A binder that settles on a protein surface must strip water from exposed backbone and charged side chains, then repay that cost with hydrogen bonds, ion pairs and buried nonpolar area. The surface here, a mixture of strand, helix and loop, belongs to a papain-like C1A peptidase domain protein from Digenea, and the binder is an 84-residue miniprotein.

Target sequence: MGARREEPELRRKRRPTVDHNDWNVEIQSNFDSRKKWPGCKSIATIRDQSRCESSWAFSAVEAMSDRSCIQSGGKQNVELSAVDLLSCCEHCGDGCEGGFPALAWDYWVKEGIVTGSSKENHTGCQPYPFPKCEHHTKEKYPACGEEIYKTPSCENTCQKSYKIPYAQDKHLGKSSYNIDNNEKAIQKEIMKYGPVEANFIVYEDFLNYKSGIYRHITGKLVS

Starting binder: MTAYLQTDDGTVLGEVELGPDSKGKSFSAKADYYDGKIYLTLSRSDLAAIFDFDPDDDDDDLSAVLDFDDDDDDSVVFIVFAVE

In silico complex, binder last:
């Protein structure tokens, strides 16, 4: 359904886990990434995956774009291409049928990711090929089809209107690591380096709940 | 550990678990910290697809969909990555 989880032992073997326990800083209750880095407009931007179950890749490129802007002091204010990641990182998973978030960040460090906007904006090296759609009959966007789009083929070329060659448009991360599953570690990471990608769980009884306040009582995997 | 799930216009839907045990279906979102809380933000259409509801239907109000009260909940493993 979108994101897959590595086995805990493998995840910790593949990359370091950071807890920030050695950074003695008070957590700021009034912190706001958008206020700390106002020149990085991508922080406020949330993308739309359309009929492609690729939250693993979309959440990655959203956070990577924010962090690239933050770490460059606003000089790398680019929109990293979701389709470059989801179609070309074959070992990350199955593209539009799900993948591993952590492997997306490893891929960014090793191979890099080119630029690319939404289909509607059609800028950068590889814009997203799928248009926004609605899962219900409300008419802001066309209705979604019933089937998930097929994962696009990996293309090592940019759209014709974009003049930088694909290989030269790759933006690389410097390192990948896990953040320890504790609130202070996560808050410190965001306060210092910007937004992150997080995995979250939705239980079966939540998916069937249509109204009122949902509380998880029991859970089964929903596929 | 829990975080708050919200739409891209800032409507808080509820709390979700972050942590290691996969007793449900797993998704990713961009996580950010403000106003003392960790927020997971997705587009309204992506949330509608994940939770199978109409976000524009008043009877299916987004704010009424998510409420977590489970005394047996374990911490969820948080997968987070960085650029340095």
């Amino acid at each position: 359904m979108g994101a897959r989880r590595e086995e805990p032992e493998l995840r910790r073997k593949r990359r370091p886990t950071v807890d920030h326990n050695d950074w003695n800083v008070e957590i700021q209750s009034n912190f706001d990434s958008r206020k700390k880095w106002p020149g990085c407009k991508s922080i406020a931007t949330i993308r739309d995956q359309s009929r492609c179950e690729s939250s693993w890749a979309f959440s990655a490129v959203e956070a990577m774009s924010d962090r690239s802007c933050i770490q460059s002091g606003g000089k790398q204010n680019v929109e990293l291409s979701a389709v470059d990641l989801l179609s070309c990182c074959e070992h990350c998973g199955d593209g539009c049928e799900g993948g591993f978030p952590a492997l997306a960040w490893d891929y960014w460090v090793k191979e890099g990711i080119v630029t690319g906007s939404s289909k509607e904006n059609h800028t950068g090296c590889q814009p997203y090929p799928f248009p926004k759609c609605e899962h219900h009959t409300k008419e802001k966007y066309p209705a979604c089809g019933e089937e998930i789009y097929k994962t696009p083929s990996c293309e090592n070329t940019c759209q014709k209107s974009y003049k930088i060659p694909y290989a030269q448009d790759k933006h690389l991360g410097k390192s990948s690591y896990n953040i320890d599953n504790n609130e202070k570690a996560i808050q410190k990471e965001i306060m210092k380096y910007g937004p992150v990608e997080a995995n979250f769980i939705v239980y079966e009884d939540f998916l069937n709940y249509k109204s009122g306040i949902y509380r998880h009582i029991t859970g089964k995997l929903v596929s | 550990m829990t975080a708050y799930l919200q739409t891209d216009d800032g409507t808080v839907l509820g709390e979700v678990e972050l942590g290691p045990d996969s007793k449900g279906k797993s998704f990713s979102a961009k996580a950010d910290y403000y106003d003392g809380k960790i927020y997971l933000t997705l587009s309204r259409s992506d949330l509608a697809a994940i939770f199978d509801f109409d976000p524009d239907d008043d009877d299916d109000d987004l704010s009424a969909v998510l409420d977590f009260d489970d005394d047996d909940d374990d911490s969820v493993v948080f997968i987070v990555f960085a650029v340095e």

All structures and effects described here are model predictions, and none has been tested by experiment. Each mutant is compared with the working design, the best one found up to that point. Mutations always refer to the binder.

## Mutant 1: G24V/A31L

Looking at G24V/A31L, the predicted binding verdict is unfavorable. Binder A31 makes a backbone hydrogen bond with target V196, while loop residue G24 grazes target I201, V202 and Y203. The mutant cannot be placed reliably, so crowding by either larger side chain is only a conjecture. The starting binder remains the working design.

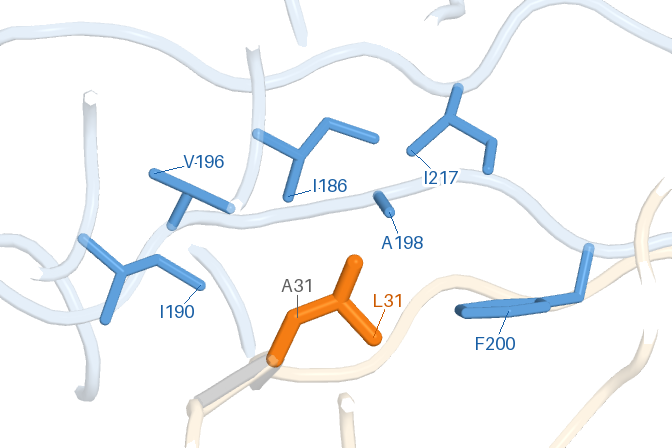
A31L near target V196, A198 and F200, with the old side chain gray, the new one orange and target residues blue. Only one of the repeated predictions is pictured each time, with dashes for its possible hydrogen bonds; only those that persist from model to model count as bonds in the text.

## Mutant 2: D69A

With D69A, the modelled association seems to hold. Neither aspartate nor alanine in this loop makes lasting contact with the target, so the charge appears dispensable. The mutation is not kept.

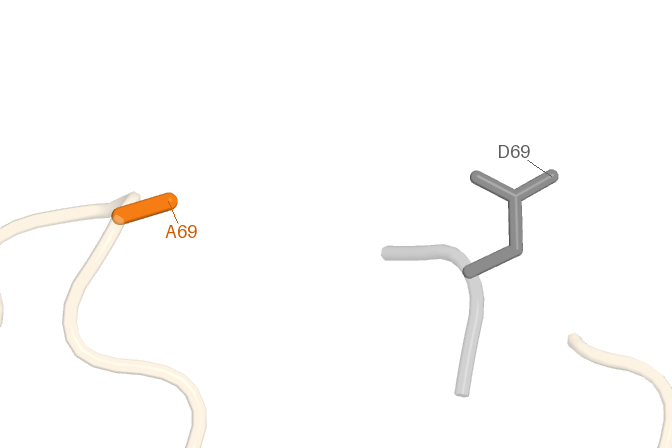
D69A, with the old binder overlaid on the new pose and no target residue close enough to draw.

## Mutant 3: P20D/K25R

The predicted effect of P20D/K25R on binding is positive. Binder P20 offers target R5 only a backbone hydrogen bond, whereas aspartate forms salt bridges with target R5 and R11. In strand 3, arginine preserves the backbone pairing of K25 with target V202 but gives up contact with target M1. Binder L5 and I50 also reach target F200. Charge complementarity is a plausible cause, although the mutations are not separated. Both enter the working design.

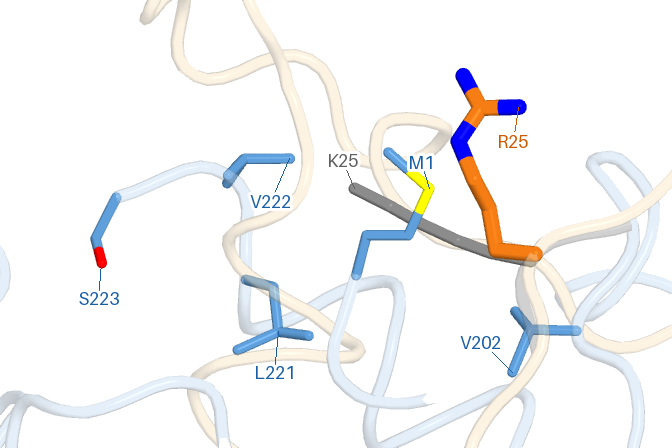
K25R near target M1 and V202.

## Mutant 4: F27W

With F27W, the predicted affinity stays about where it was. Either aromatic side chain in strand 3 rests against target F200 and V202, and the backbone still pairs with F200. The larger ring seems tolerated without adding much, so phenylalanine stays.

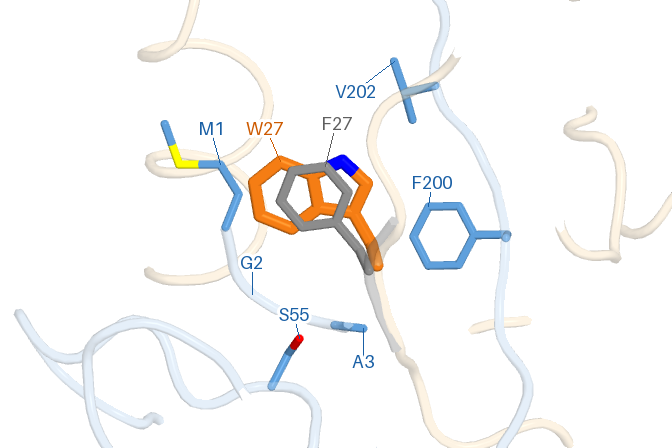
F27W beside target F200 and V202.

## Mutant 5: S28N/V76D

Looking at S28N/V76D, the computed verdict is favorable. Binder S28 hydrogen-bonds to target E197 and N199. The longer asparagine retains the N199 bond, trades the E197 bond for one to the backbone of A198, and reaches S55, W56 and P101. Loop residue 76 exchanges contact with target R11 for a salt bridge to R12, though it lies near the like-charged target D180. Either change could supply the gain, and both are carried forward.

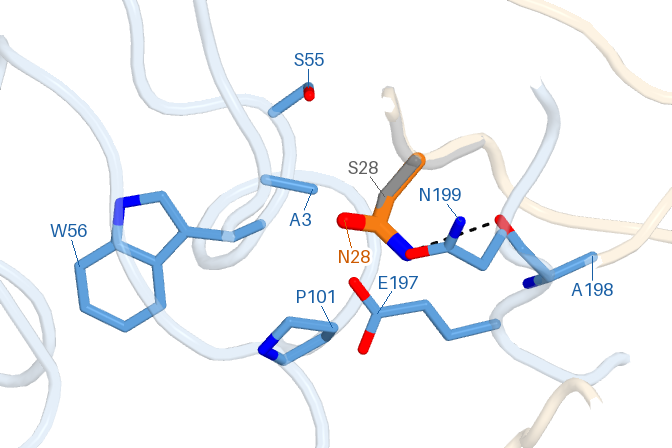
S28N among target S55, W56, P101, E197, A198 and N199.

## Mutant 6: F53V

With F53V, the modelled association seems to improve. In this binder loop, phenylalanine touches target K210 and makes a backbone hydrogen bond to H136, whereas valine merely brushes H136. The binder resettles, and its D20 loses the bridge to target R11. These losses do not explain the improvement. V53 joins the working design.

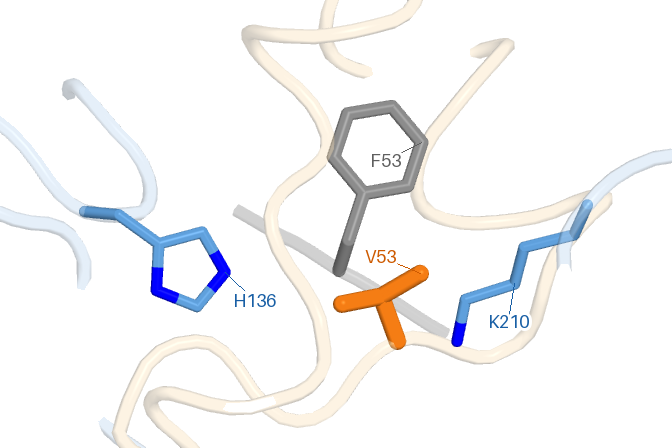
F53V near target H136 and K210, with the old binder overlaid on the new pose.

## Mutant 7: S45A/A82S

The predicted effect of S45A/A82S is negative. Binder S45, in helix 1, hydrogen-bonds to target D48 and the backbone of S50. Alanine has no hydroxyl for such bonds and lies against target H135 instead. Since loop position 82 has no persistent contact before or after, the missing hydroxyl is the likelier cause. The pair is discarded.

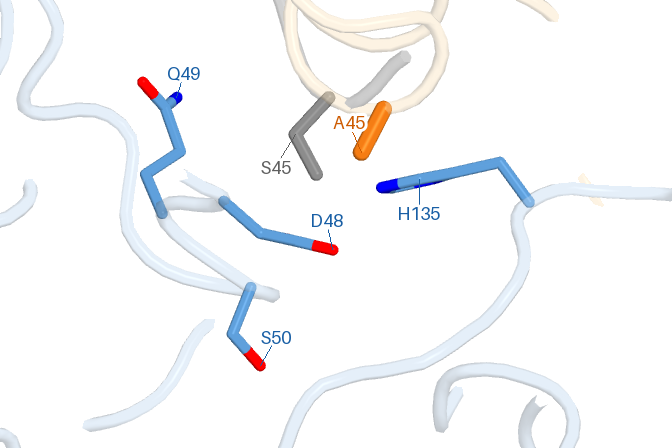
S45A near target D48, Q49, S50 and H135.

## Mutant 8: T11E/V16I

With T11E/V16I, the predicted affinity falls sharply. Binder V16, in strand 2, touches target F200, but isoleucine lies against F206 and Y214, and binder G19 loses its backbone pairing with target N199. The extra bulk may displace this segment, though the new charge at loop position 11, which stays clear of the target, could also contribute. Neither mutation is kept.

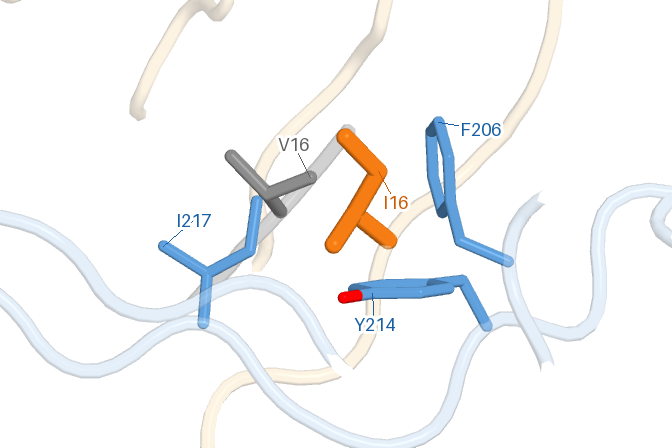
V16I near target F206, Y214 and I217, with the old binder overlaid on the new pose.

## Mutant 9: V77L/A82Y

Looking at V77L/A82Y, the predicted verdict is unfavorable. Neither loop position engages the target consistently beforehand. Leucine remains unengaged and tyrosine only skims target N199, so the contacts leave the decline unexplained. The working design is unchanged.

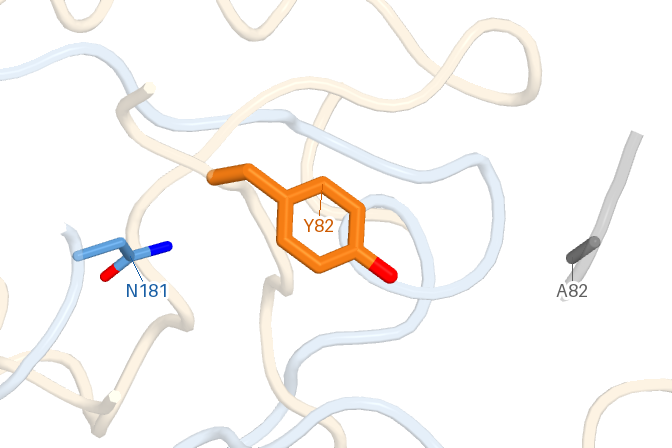
A82Y near target N181, with the old binder overlaid on the new pose.

## Mutant 10: N28S/F51L

With N28S/F51L, the modelled association seems to deteriorate. Binder F51, in helix 1, nestles among target F206, L207, K210 and I213, a largely nonpolar patch that leucine scarcely reaches. Serine at 28 regains the bond to target E197 but loses the N199 bond and the W56 contact. Both smaller side chains may leave space unfilled, and both are rejected.

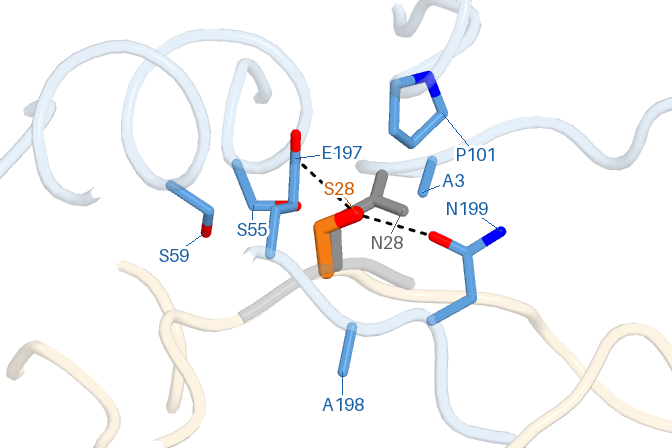
N28S near target S55, S59, E197 and N199.

## Mutant 11: P55H/D70N

The computed effect of P55H/D70N is negative. Binder P55 sits against target H135 and C144, contacts that histidine does not maintain, while position 70 stays off the interface. Proline may help both through its nonpolar ring and by stiffening the loop, although its role is not isolated. The pair is dropped.

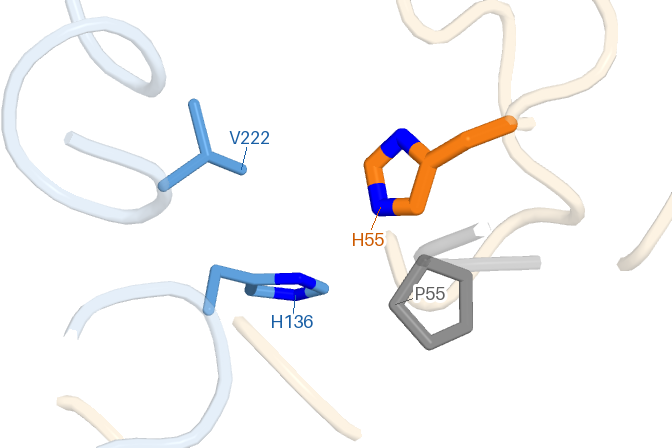
P55H near target H136 and V222, with the old binder overlaid on the new pose.

## Mutant 12: L5R/D60R

With L5R/D60R, the predicted affinity falls steeply. Binder L5, in strand 1, contacts target F200. Arginine ends up at a different patch, bonding to target Y177 and E189 but facing the positive R67, and binder M1 leaves target N181, N182 and E183. Loop residue 60 loses a faint contact with target H136. Putting a charge in place of a nonpolar contact is a plausible cause, but the mutations are untested separately. Neither is retained.

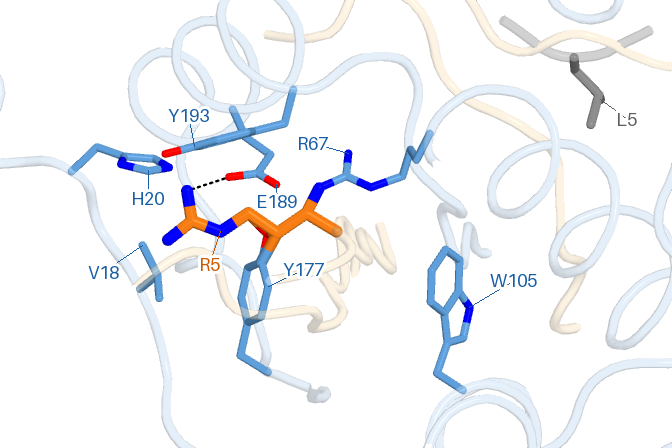
L5R near target R67, Y177, E189 and Y193, with the old binder overlaid on the new pose.

## Mutant 13: D20P/N28S

Looking at D20P/N28S, the predicted verdict is strongly unfavorable. Proline cannot make the salt bridge from binder D20 to target R5, and neighboring binder D21 loses its hydrogen bond to target Y203. Serine at 28 bonds to target E197 and N199 but no longer reaches W56. The result supports the combination of D20 and N28 without apportioning credit, and both stay.

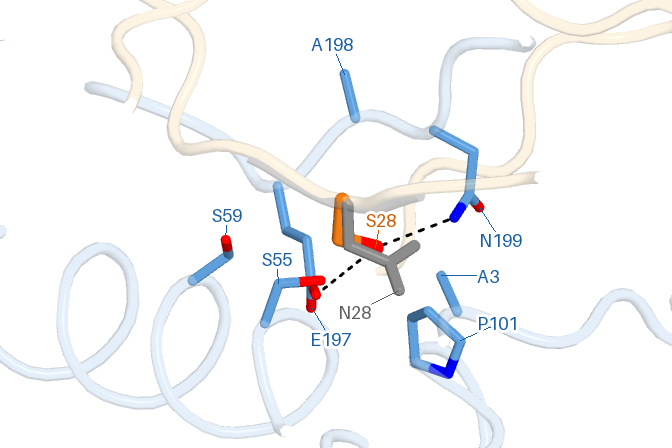
N28S beside target S55, S59, E197 and N199.

## Mutant 14: E15R

With E15R, the modelled association seems to deteriorate. Glutamate in strand 2 has no stable target partner, whereas arginine reaches target Y203. As the binder moves, however, its L5 leaves target F200 and its K30 loses the bond to the backbone of target T45. The new contact apparently fails to repay these losses, and E15 stays.

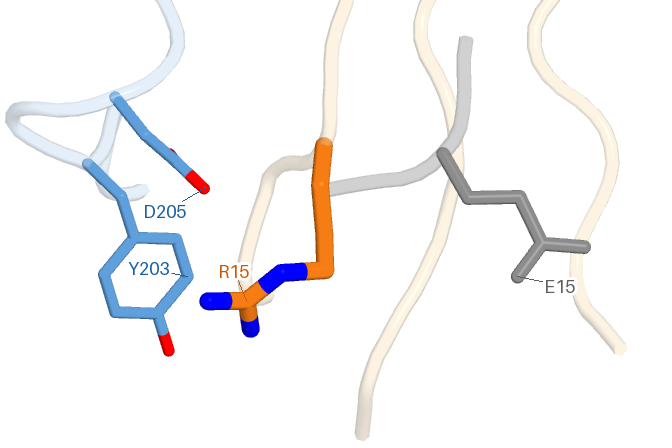
E15R near target Y203 and D205, with the old binder overlaid on the new pose.

## Mutant 15: K23A/D32N

The predicted effect of K23A/D32N is negative. Loop position 23 grazes target Y203 either way, and asparagine in strand 3 keeps the aspartate's hydrogen bond to target S33 and contact with P195. The local contacts thus offer no explanation, though binder D21 and Y33 lose touch with target Y203 and Q28, respectively. The pair is set aside.

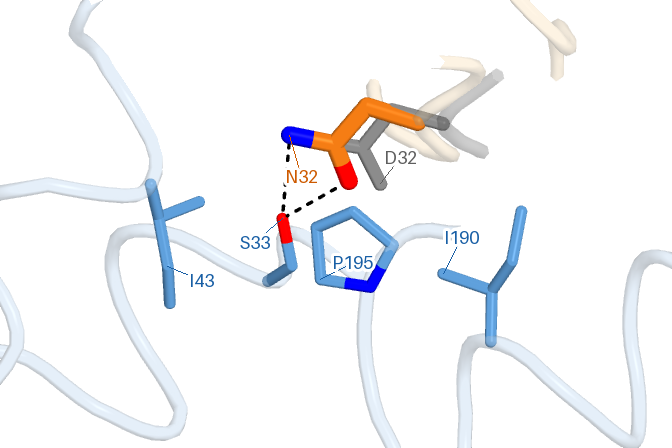
D32N near target S33 and P195.

## Mutant 16: I79Y

With I79Y, the predicted affinity stays roughly level. Isoleucine in this loop touches target F206, while tyrosine only brushes target N178, E197 and A198. The F206 contact from this position seems expendable, but there is no gain, so I79 remains.

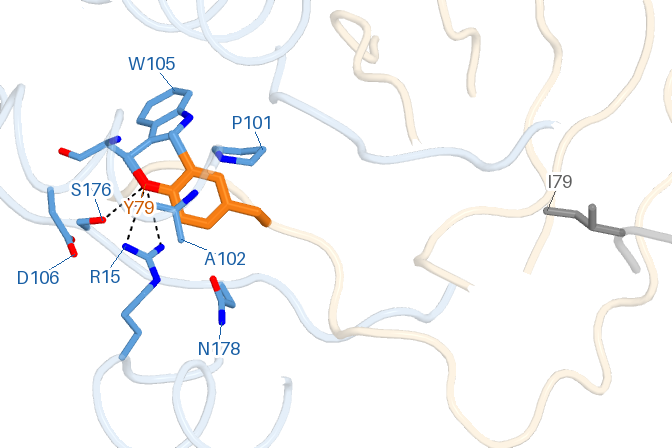
I79Y near target P101, W105 and N178, with the old binder overlaid on the new pose.

## Mutant 17: S26E

Looking at S26E, the computed verdict is unfavorable. Serine in strand 3 touches the target only lightly, whereas glutamate gains a salt bridge to target R5 and backbone pairing with A3. Meanwhile, binder S45 loses its bond to target D48, and binder F51 leaves target F206. A local ion pair may therefore be offset by a poorer fit along helix 1. Serine is retained.

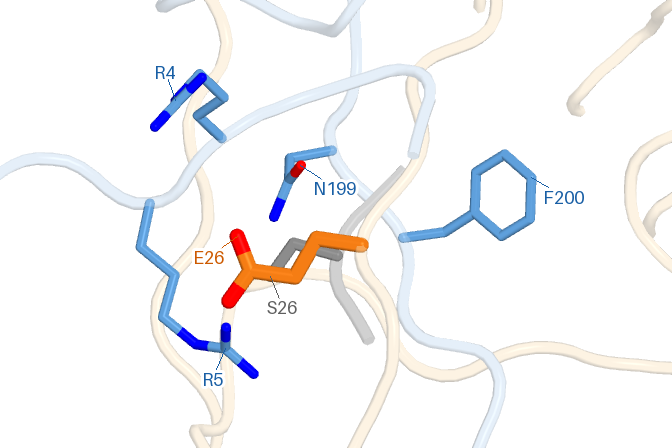
S26E near target R4, R5, N199 and F200.

## Mutant 18: K30Y/D61E

With K30Y/D61E, the modelled association seems to deteriorate. Binder K30, in strand 3, donates hydrogen bonds to the backbone of target S42, I43 and T45 and forms a salt bridge with D66. Tyrosine bonds to D66 and the backbone of A44, but brings no positive charge to this oxygen-rich pocket. Loop residue 61, previously unengaged, now touches target S211. Loss of the lysine is the likelier, though unisolated, cause. Neither mutation is kept.

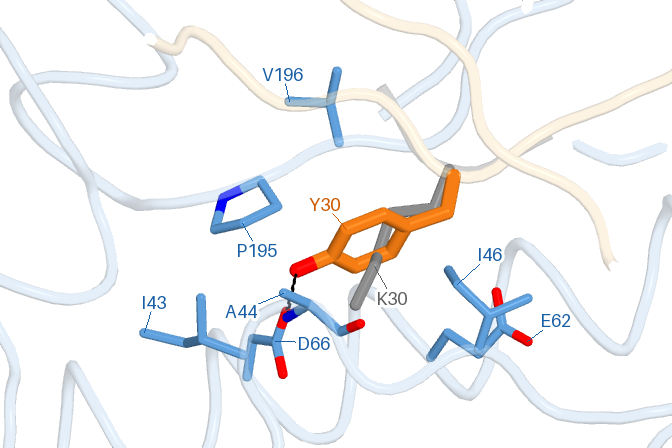
K30Y near target I43, A44, E62, D66 and P195.

## What the target asks of a binder

The best design carries P20D/K25R/S28N/F53V/V76D. It is predicted to bind far better than the starting binder, and its interface is modelled with confidence.

Final binder: MTAYLQTDDGTVLGEVELGDDSKGRSFNAKADYYDGKIYLTLSRSDLAAIFDVDPDDDDDDLSAVLDFDDDDDDSDVFIVFAVE

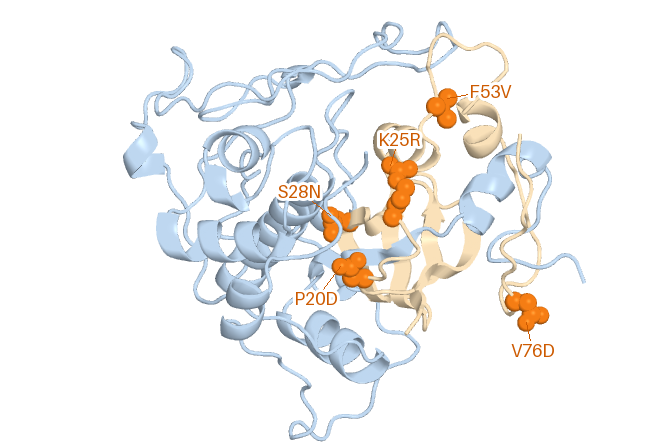
The final complex, with the target pale blue, the binder pale orange and side chains that differ from the start shown as orange spheres.

The predictions favor a binder whose strand 3 pairs with the target strand from V196 to V202, through the backbone of positions 25, 27, 29 and 31. Around target F200 they favor nonpolar side chains, supplied by binder L5, V16, L40, L42, I50 and an aromatic residue at 27. Binder F51 covers the patch around target F206, and P55 meets target H135 and C144. Binder Y33, never varied, lies against target F31, I190 and M191.

The preferred polar groups have well-matched partners: aspartate at 20 for target R5, asparagine at 28 for N199, lysine at 30 for D66 and nearby carbonyls, and serine at 45 for D48. Most of these preferences rest on paired mutations and remain inferences. Valine is favored over phenylalanine at 53, for reasons the contacts do not reveal.

The predictions caution against a charge at 5 and, tentatively, against added bulk at 16, 24 or 31 and smaller side chains at 28 or 51. They also disfavor arginine at 15 and glutamate at 26, where a new local contact comes at the expense of established ones elsewhere.